Target, the addiction module toxin RelE: MGKIEKQLRKIPEKYRERVFSAIGQLMARDFSALDRKQLKRFENIFRIRIGNYRIIYHDDGDKIILKAIRRRNEATYNDF

Starting binder: QPRMRKIEAYLKRGFSRRDIRRLKNALFDVLLYLLELVEKGEEPSIESAFEYLTKAFKRKFSSGVKEALRSQLKKIIKFVRSVKEEEQ

A model of the two together, with the target as the first chain:
């Protein structure tokens, strides 16, 4: 089982619709309703905040690649 | 969330709020299913995703709902492919 699948399976049911909706908006590059910020420590890495959860992704203007979906405060030193 | 609102509007005419919640949960399960397909080296498709969703939901969809669902499934597939590229 891949990393992203494992992380998605950990998401409590009450957050799943919000995460799913955010993924859809992200893949359509519709950022208007997303709490989106760049993680300045890394080149082209961004995060979307959904309650206590974060979607972390790489975006070079051409491709969006998911890096992690996890709770706030989980392992802040994982490389992307 | 305009797209989920559109789907909810179509469903309200014949579906309970429980059915709408069940559809939303089934869409998340489709996401997990497609991730498993890609991990096995299989190519995700709109057809296989919609087939899985229809079996899980066990109810017929109107043409408007089908069209909205296909749009959502295309986005899921795009996401699943991006995960495959990172994990491969």
């Amino acid at each position: 089982m891949g990393k992203i699948e494992k992380q998605l399976r950990k998401i409590p049911e009450k957050y799943r619709e919000r995460v799913f909706s955010a993924i859809g908006q992200l893949m359509a590059r519709d950022f208007s309703a997303l709490d989106r910020k760049q993680l300045k420590r890394f080149e082209n890495i961004f995060r979307i905040r959904i309650g206590n959860y974060r979607i972390i992704y790489h975006d070079d203007g051409d491709k969006i690649i998911l890096k992690a979906i996890r709770r706030r405060n989980e392992a802040t030193y994982n490389d992307f | 969330q305009p797209r989920m609102r559109k789907i909810e509007a179509y469903l309200k005419r014949g579906f309970s709020r429980r059915d709408i919640r069940r559809l939303k949960n089934a869409l998340f399960d489709v996401l997990l299913y497609l991730l498993e397909l890609v991990e096995k080296g299989e190519e995700p498709s709109i057809e296989s995703a919609f087939e899985y969703l229809t079996k899980a939901f066990k109810r017929k969809f109107s043409s408007g709902v089908k069209e909205a669902l296909r749009s959502q499934l295309k986005k899921i597939i795009k996401f699943v492919r991006s995960v495959k590229e990172e994990e491969q």

All structures and outcomes here are computed rather than measured, with each edit's effect inferred from a predicted complex.

## Mutant 1

Problem: Summarise the binding consequence of the binder edit E39->W.

Solution: Enhanced binding is predicted. In helix 2, E39 hydrogen-bonds to the backbone of target M1 and G2, but lies near the like-charged target E5. Tryptophan gives up those bonds and rests against both M1 and G2. Relieving repulsion while covering the target's N-terminus probably explains the gain. This mutant becomes the incumbent, the best design so far.

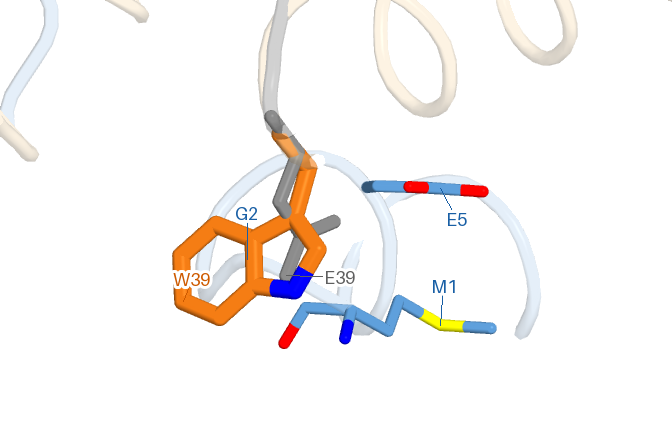
E39->W beside target M1, G2 and E5, with the old side chain gray, the new one orange and target residues blue. The close-ups each come from a single predicted structure, whose polar contacts are dashed; a bond that most other predictions lack is treated as absent in the text.

## Mutant 2

Problem: Does R3->G leave the binder's affinity intact?

Solution: Yes, predicted affinity is intact. Neither arginine nor glycine at this helix 1 position holds a steady contact with the target, so there seems little to lose. The incumbent stays.

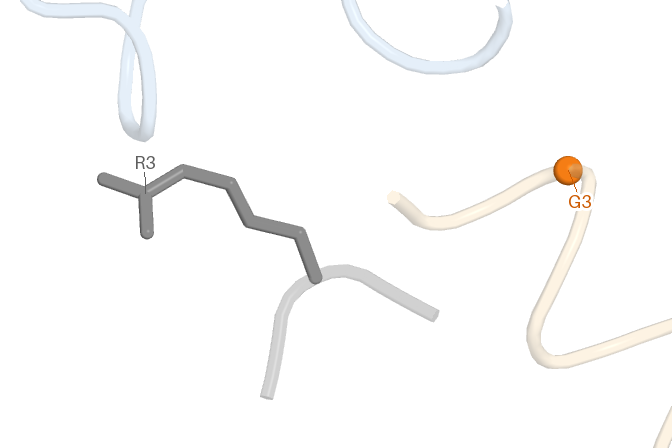
R3->G, with the old binder overlaid on the new pose and no target residue near enough to draw.

## Mutant 3

Problem: Does K24->Y/K75->Y do anything to binding at all?

Solution: Yes, it strengthens modelled binding. In helix 2, Y24 gives up lysine's salt bridge to target E17, but still lies against that residue and also reaches target F20. In helix 4, K75 touches only target G24, whereas Y75 spreads over G24, M27 and A28. Broad rings plausibly cover this largely nonpolar helical surface better, though neither edit can be credited alone. Both join W39 in the new incumbent.

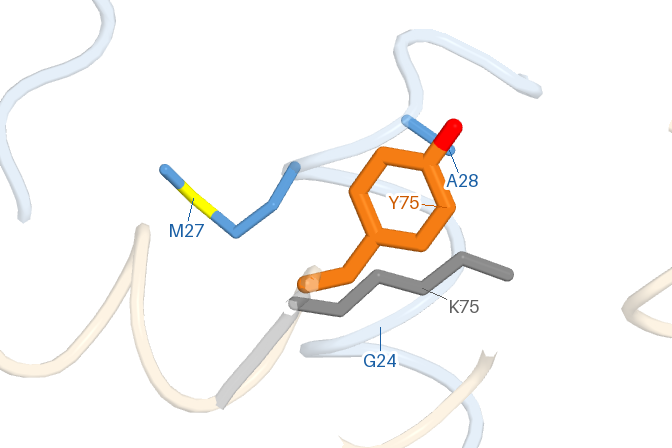
K75->Y with target G24, M27 and A28.

## Mutant 4

Problem: Rank Q1->G against the incumbent: which binds more strongly?

Solution: Neither; they look equivalent in the prediction. The binder's first residue loses a backbone hydrogen bond to target D30, while binder R3 gains a salt bridge to target E17. The terminal bond may be unimportant or compensated. The edit is not kept.

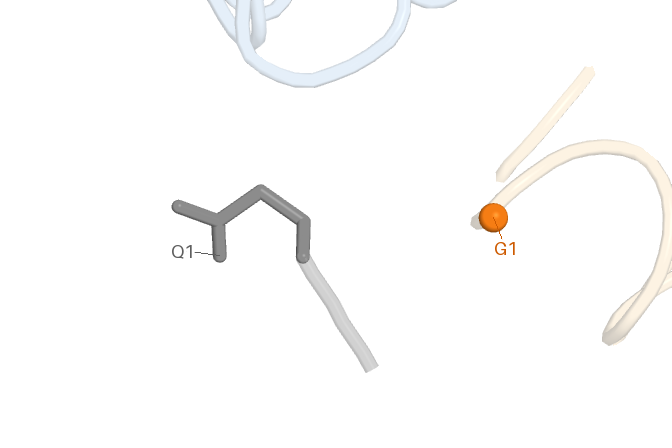
Q1->G, with the old binder superimposed on the new pose and no target residue within drawing range.

## Mutant 5

Problem: Briefly, please, what is the expected effect of Y24->F/E87->K?

Solution: It is expected to diminish binding. F24 retains tyrosine's contacts with target E17 and F20. At the end of helix 4, however, E87 touches target G2 and K3 and hydrogen-bonds to the backbone of K3 and I4, whereas K87 makes no lasting contact. A positive charge near target K3 is a plausible culprit, but the missing tyrosine hydroxyl could also matter. Both edits are dropped.

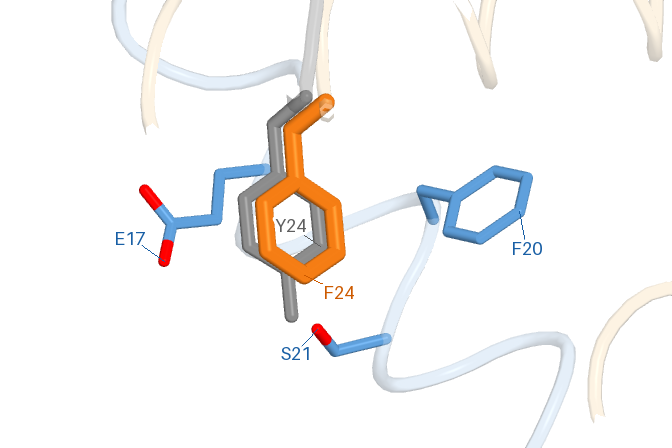
Y24->F with target E17, F20 and S21.

## Mutant 6

Problem: What is your verdict on Y24->L: a help, a hindrance, or neither?

Solution: A hindrance to predicted binding. Leucine still meets target E17 but no longer reaches F20, and nearby binder D29 loses its salt bridge to target R16. Being hydrophobic seems insufficient here: tyrosine's longer, flat side chain spans both E17 and F20. Y24 stays.

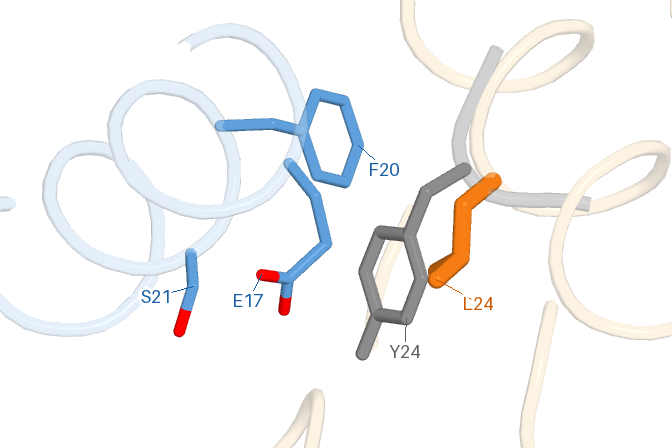
Y24->L with target E17, F20 and S21.

## Mutant 7

Problem: Summarise what F79->M/E86->L means for binding.

Solution: Reduced binding is predicted. From helix 4, F79 fits among target L8, I23, M27 and L66; the slimmer methionine loses L8. Further along, L86 still touches target I65 but cannot form glutamate's salt bridge to K67. Either loss could contribute, and the incumbent stands.

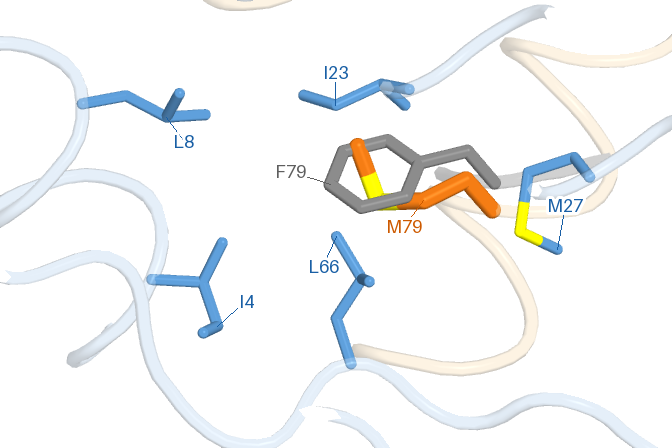
F79->M with target I4, L8, I23, M27 and L66.

## Mutant 8

Problem: Is affinity preserved after L27->F/F28->L?

Solution: No, predicted affinity drops sharply. In helix 2, position 27 touches target F20 with either side chain. F28, however, reaches target L8, I11, R16 and V19, and leucine keeps only R16. Binder N25 also loses its hydrogen bond to target E13. The swap preserves composition but probably leaves a hydrophobic patch underfilled, although the larger residue at 27 may share the blame. Neither edit is kept.

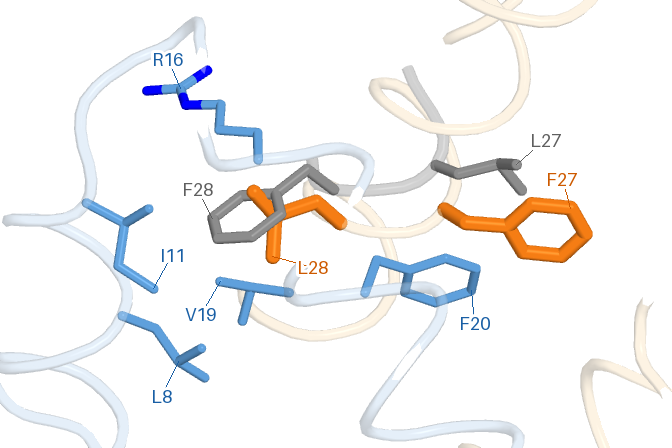
L27->F/F28->L with target L8, I11, R16, V19 and F20.

## Mutant 9

Problem: Does E86->G affect binding at all?

Solution: Not really, it is neutral in the model. Glycine loses the salt bridge to target K67 and only grazes I65 on the same strand. That bridge therefore seems dispensable, which points to F79->M as the likelier cause of mutant 7's decline. The incumbent is unchanged.

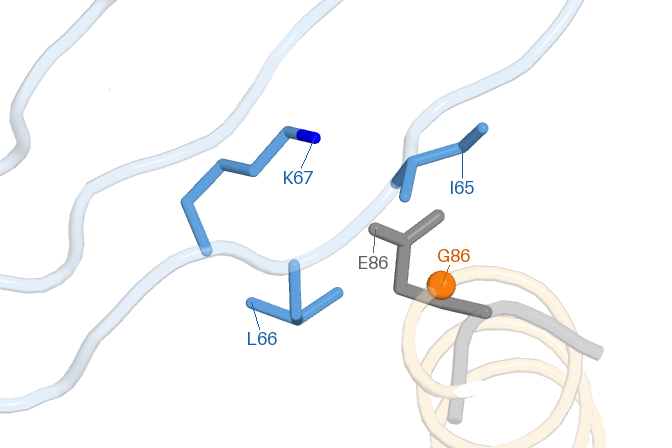
E86->G with target I65, L66 and K67.

## Mutant 10

Problem: Which binds more strongly, M4->F or the incumbent?

Solution: Neither; their predictions are about level. From helix 1, methionine just brushes target S21 and Q25, and phenylalanine just brushes E17 and Q25. A ring presumably adds little with so little surface in reach. M4 stays.

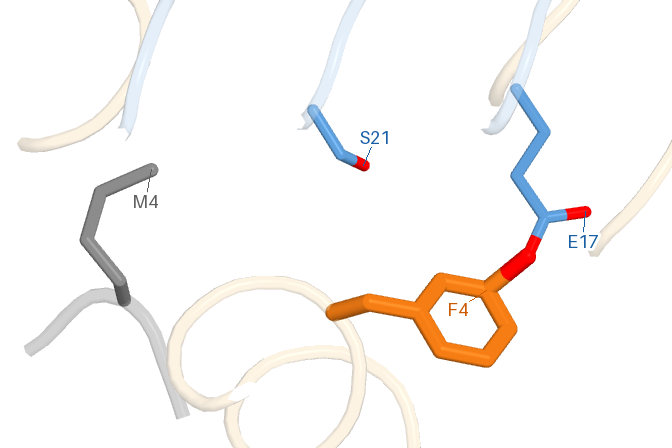
M4->F near target E17 and S21, with the old binder overlaid on the new pose.

## Mutant 11

Problem: For a short report, what effect should be expected from F79->Q?

Solution: It is expected to diminish binding greatly. Glutamine keeps target M27 and L66 but loses L8 and I23, and brings a polar amide into nonpolar surroundings. This single edit shows how much position 79 matters. The smaller decline in the methionine mutant fits a preference for both bulk and hydrophobicity. F79 is retained.

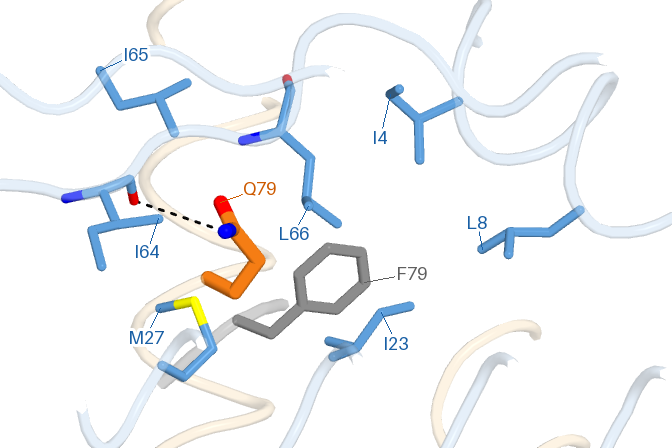
F79->Q with target I4, L8, I23, M27, I64, I65 and L66.

## Mutant 12

Problem: Is E36->Y/E87->D a help, a hindrance, or neither?

Solution: Neither, really, as modelled. In helix 2, tyrosine removes a negative charge beside target E5 but hardly touches it. The shorter D87 stays acidic, yet loses the backbone hydrogen bonds and only skims target G2, K3 and I4. A gain and a loss may cancel, or both may be minor. The incumbent remains.

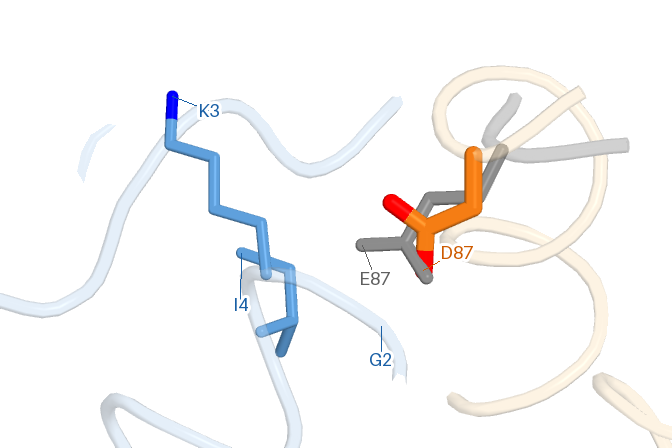
E87->D with target G2, K3 and I4.

## Mutant 13

Problem: Sum up the consequence of D29->K for binding.

Solution: Unaltered binding is predicted. Reversing this helix 2 charge removes the salt bridge to target R16, and lysine finds no steady partner. The bridge apparently contributes little, perhaps because water competes for both charges. The edit is not carried forward.

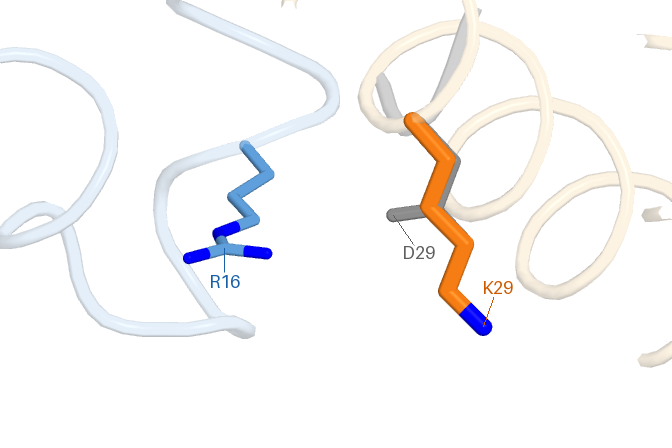
D29->K with target R16.

## Mutant 14

Problem: Does E36->T/Y75->G leave affinity intact?

Solution: Yes, computed affinity holds. Threonine replaces the like-charge pairing with a hydrogen bond to target E5. Glycine surrenders tyrosine's coverage of target G24 and A28 and scarcely meets M27. The new bond may offset that loss, or Y75 may matter less than its contacts suggest. The incumbent stays.

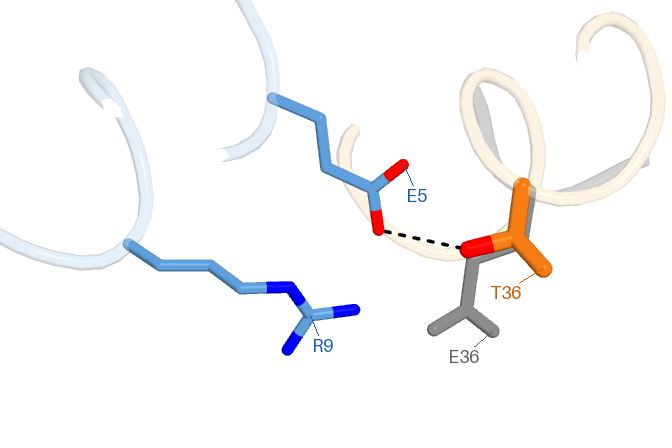
E36->T with target E5 and R9.

## Mutant 15

Problem: Does Q1->M make any difference to binding?

Solution: Not really, the prediction is neutral. Like glycine, methionine loses the backbone hydrogen bond to target D30 and settles on nothing else, suggesting that the binder's N-terminus contributes little. Q1 remains.

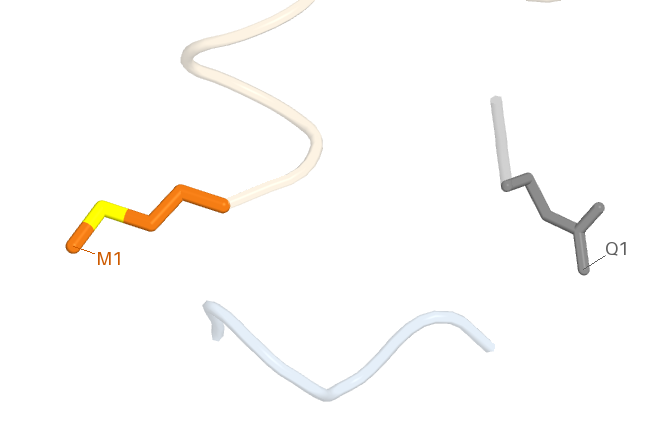
Q1->M, with the old binder laid over the new pose and no target residue close enough to show.

## Mutant 16

Problem: Rank L35->N against the incumbent: which is the stronger binder?

Solution: The incumbent is predicted to bind more strongly. In helix 2, leucine lies against target E5. Asparagine hydrogen-bonds to it instead, while binder W39 loses contact with target M1 and binder Y75 with target G24. The polar bond probably fails to repay the lost nonpolar packing. The edit is dropped.

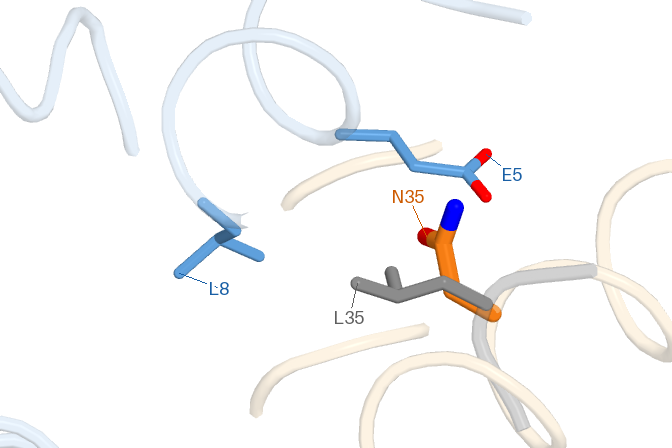
L35->N with target E5 and L8.

## The final design

The best design overall is mutant 3, which carries K24->Y/E39->W/K75->Y. Its modelled interface is confident, and it is predicted to bind far better than the starting binder.

Final sequence: QPRMRKIEAYLKRGFSRRDIRRLYNALFDVLLYLLELVWKGEEPSIESAFEYLTKAFKRKFSSGVKEALRSQLKYIIKFVRSVKEEEQ

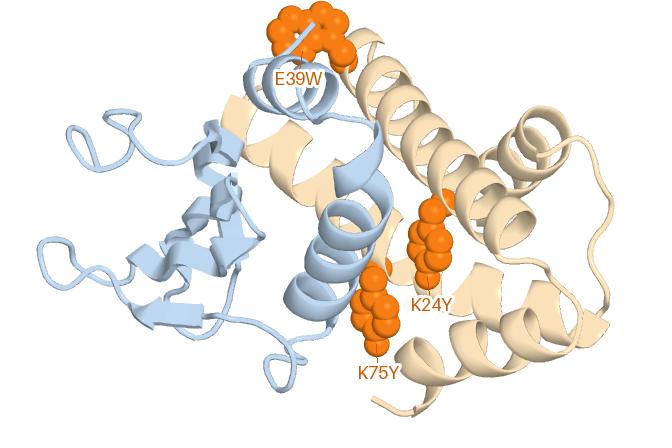
The final complex, with the target pale blue, the binder pale orange and side chains that differ from the start as orange spheres.

## What this target wants

The predictions favor broad hydrophobic contact from binder helices 2 and 4. The clearest case is F79, set among target L8, I23, M27 and L66. F28 appears to play a similar part against target L8, I11, R16 and V19, though it is edited only together with L27. The predictions also favor tyrosine at 24 across target E17 and F20, leucine at 35, and tryptophan at 39 over the target's N-terminus. Tyrosine at 75 is compatible, but its own contribution is uncertain.

The binder's salt bridges from D29 and E86 seem optional, and positions 1, 3 and 4 tolerate the edits tried. The predictions argue against polar side chains at 35 or 79, leucine at 24, swapping residues 27 and 28, and glutamate at 39 beside target E5. More tentatively, they discourage methionine at 79 and lysine at 87 near target K3.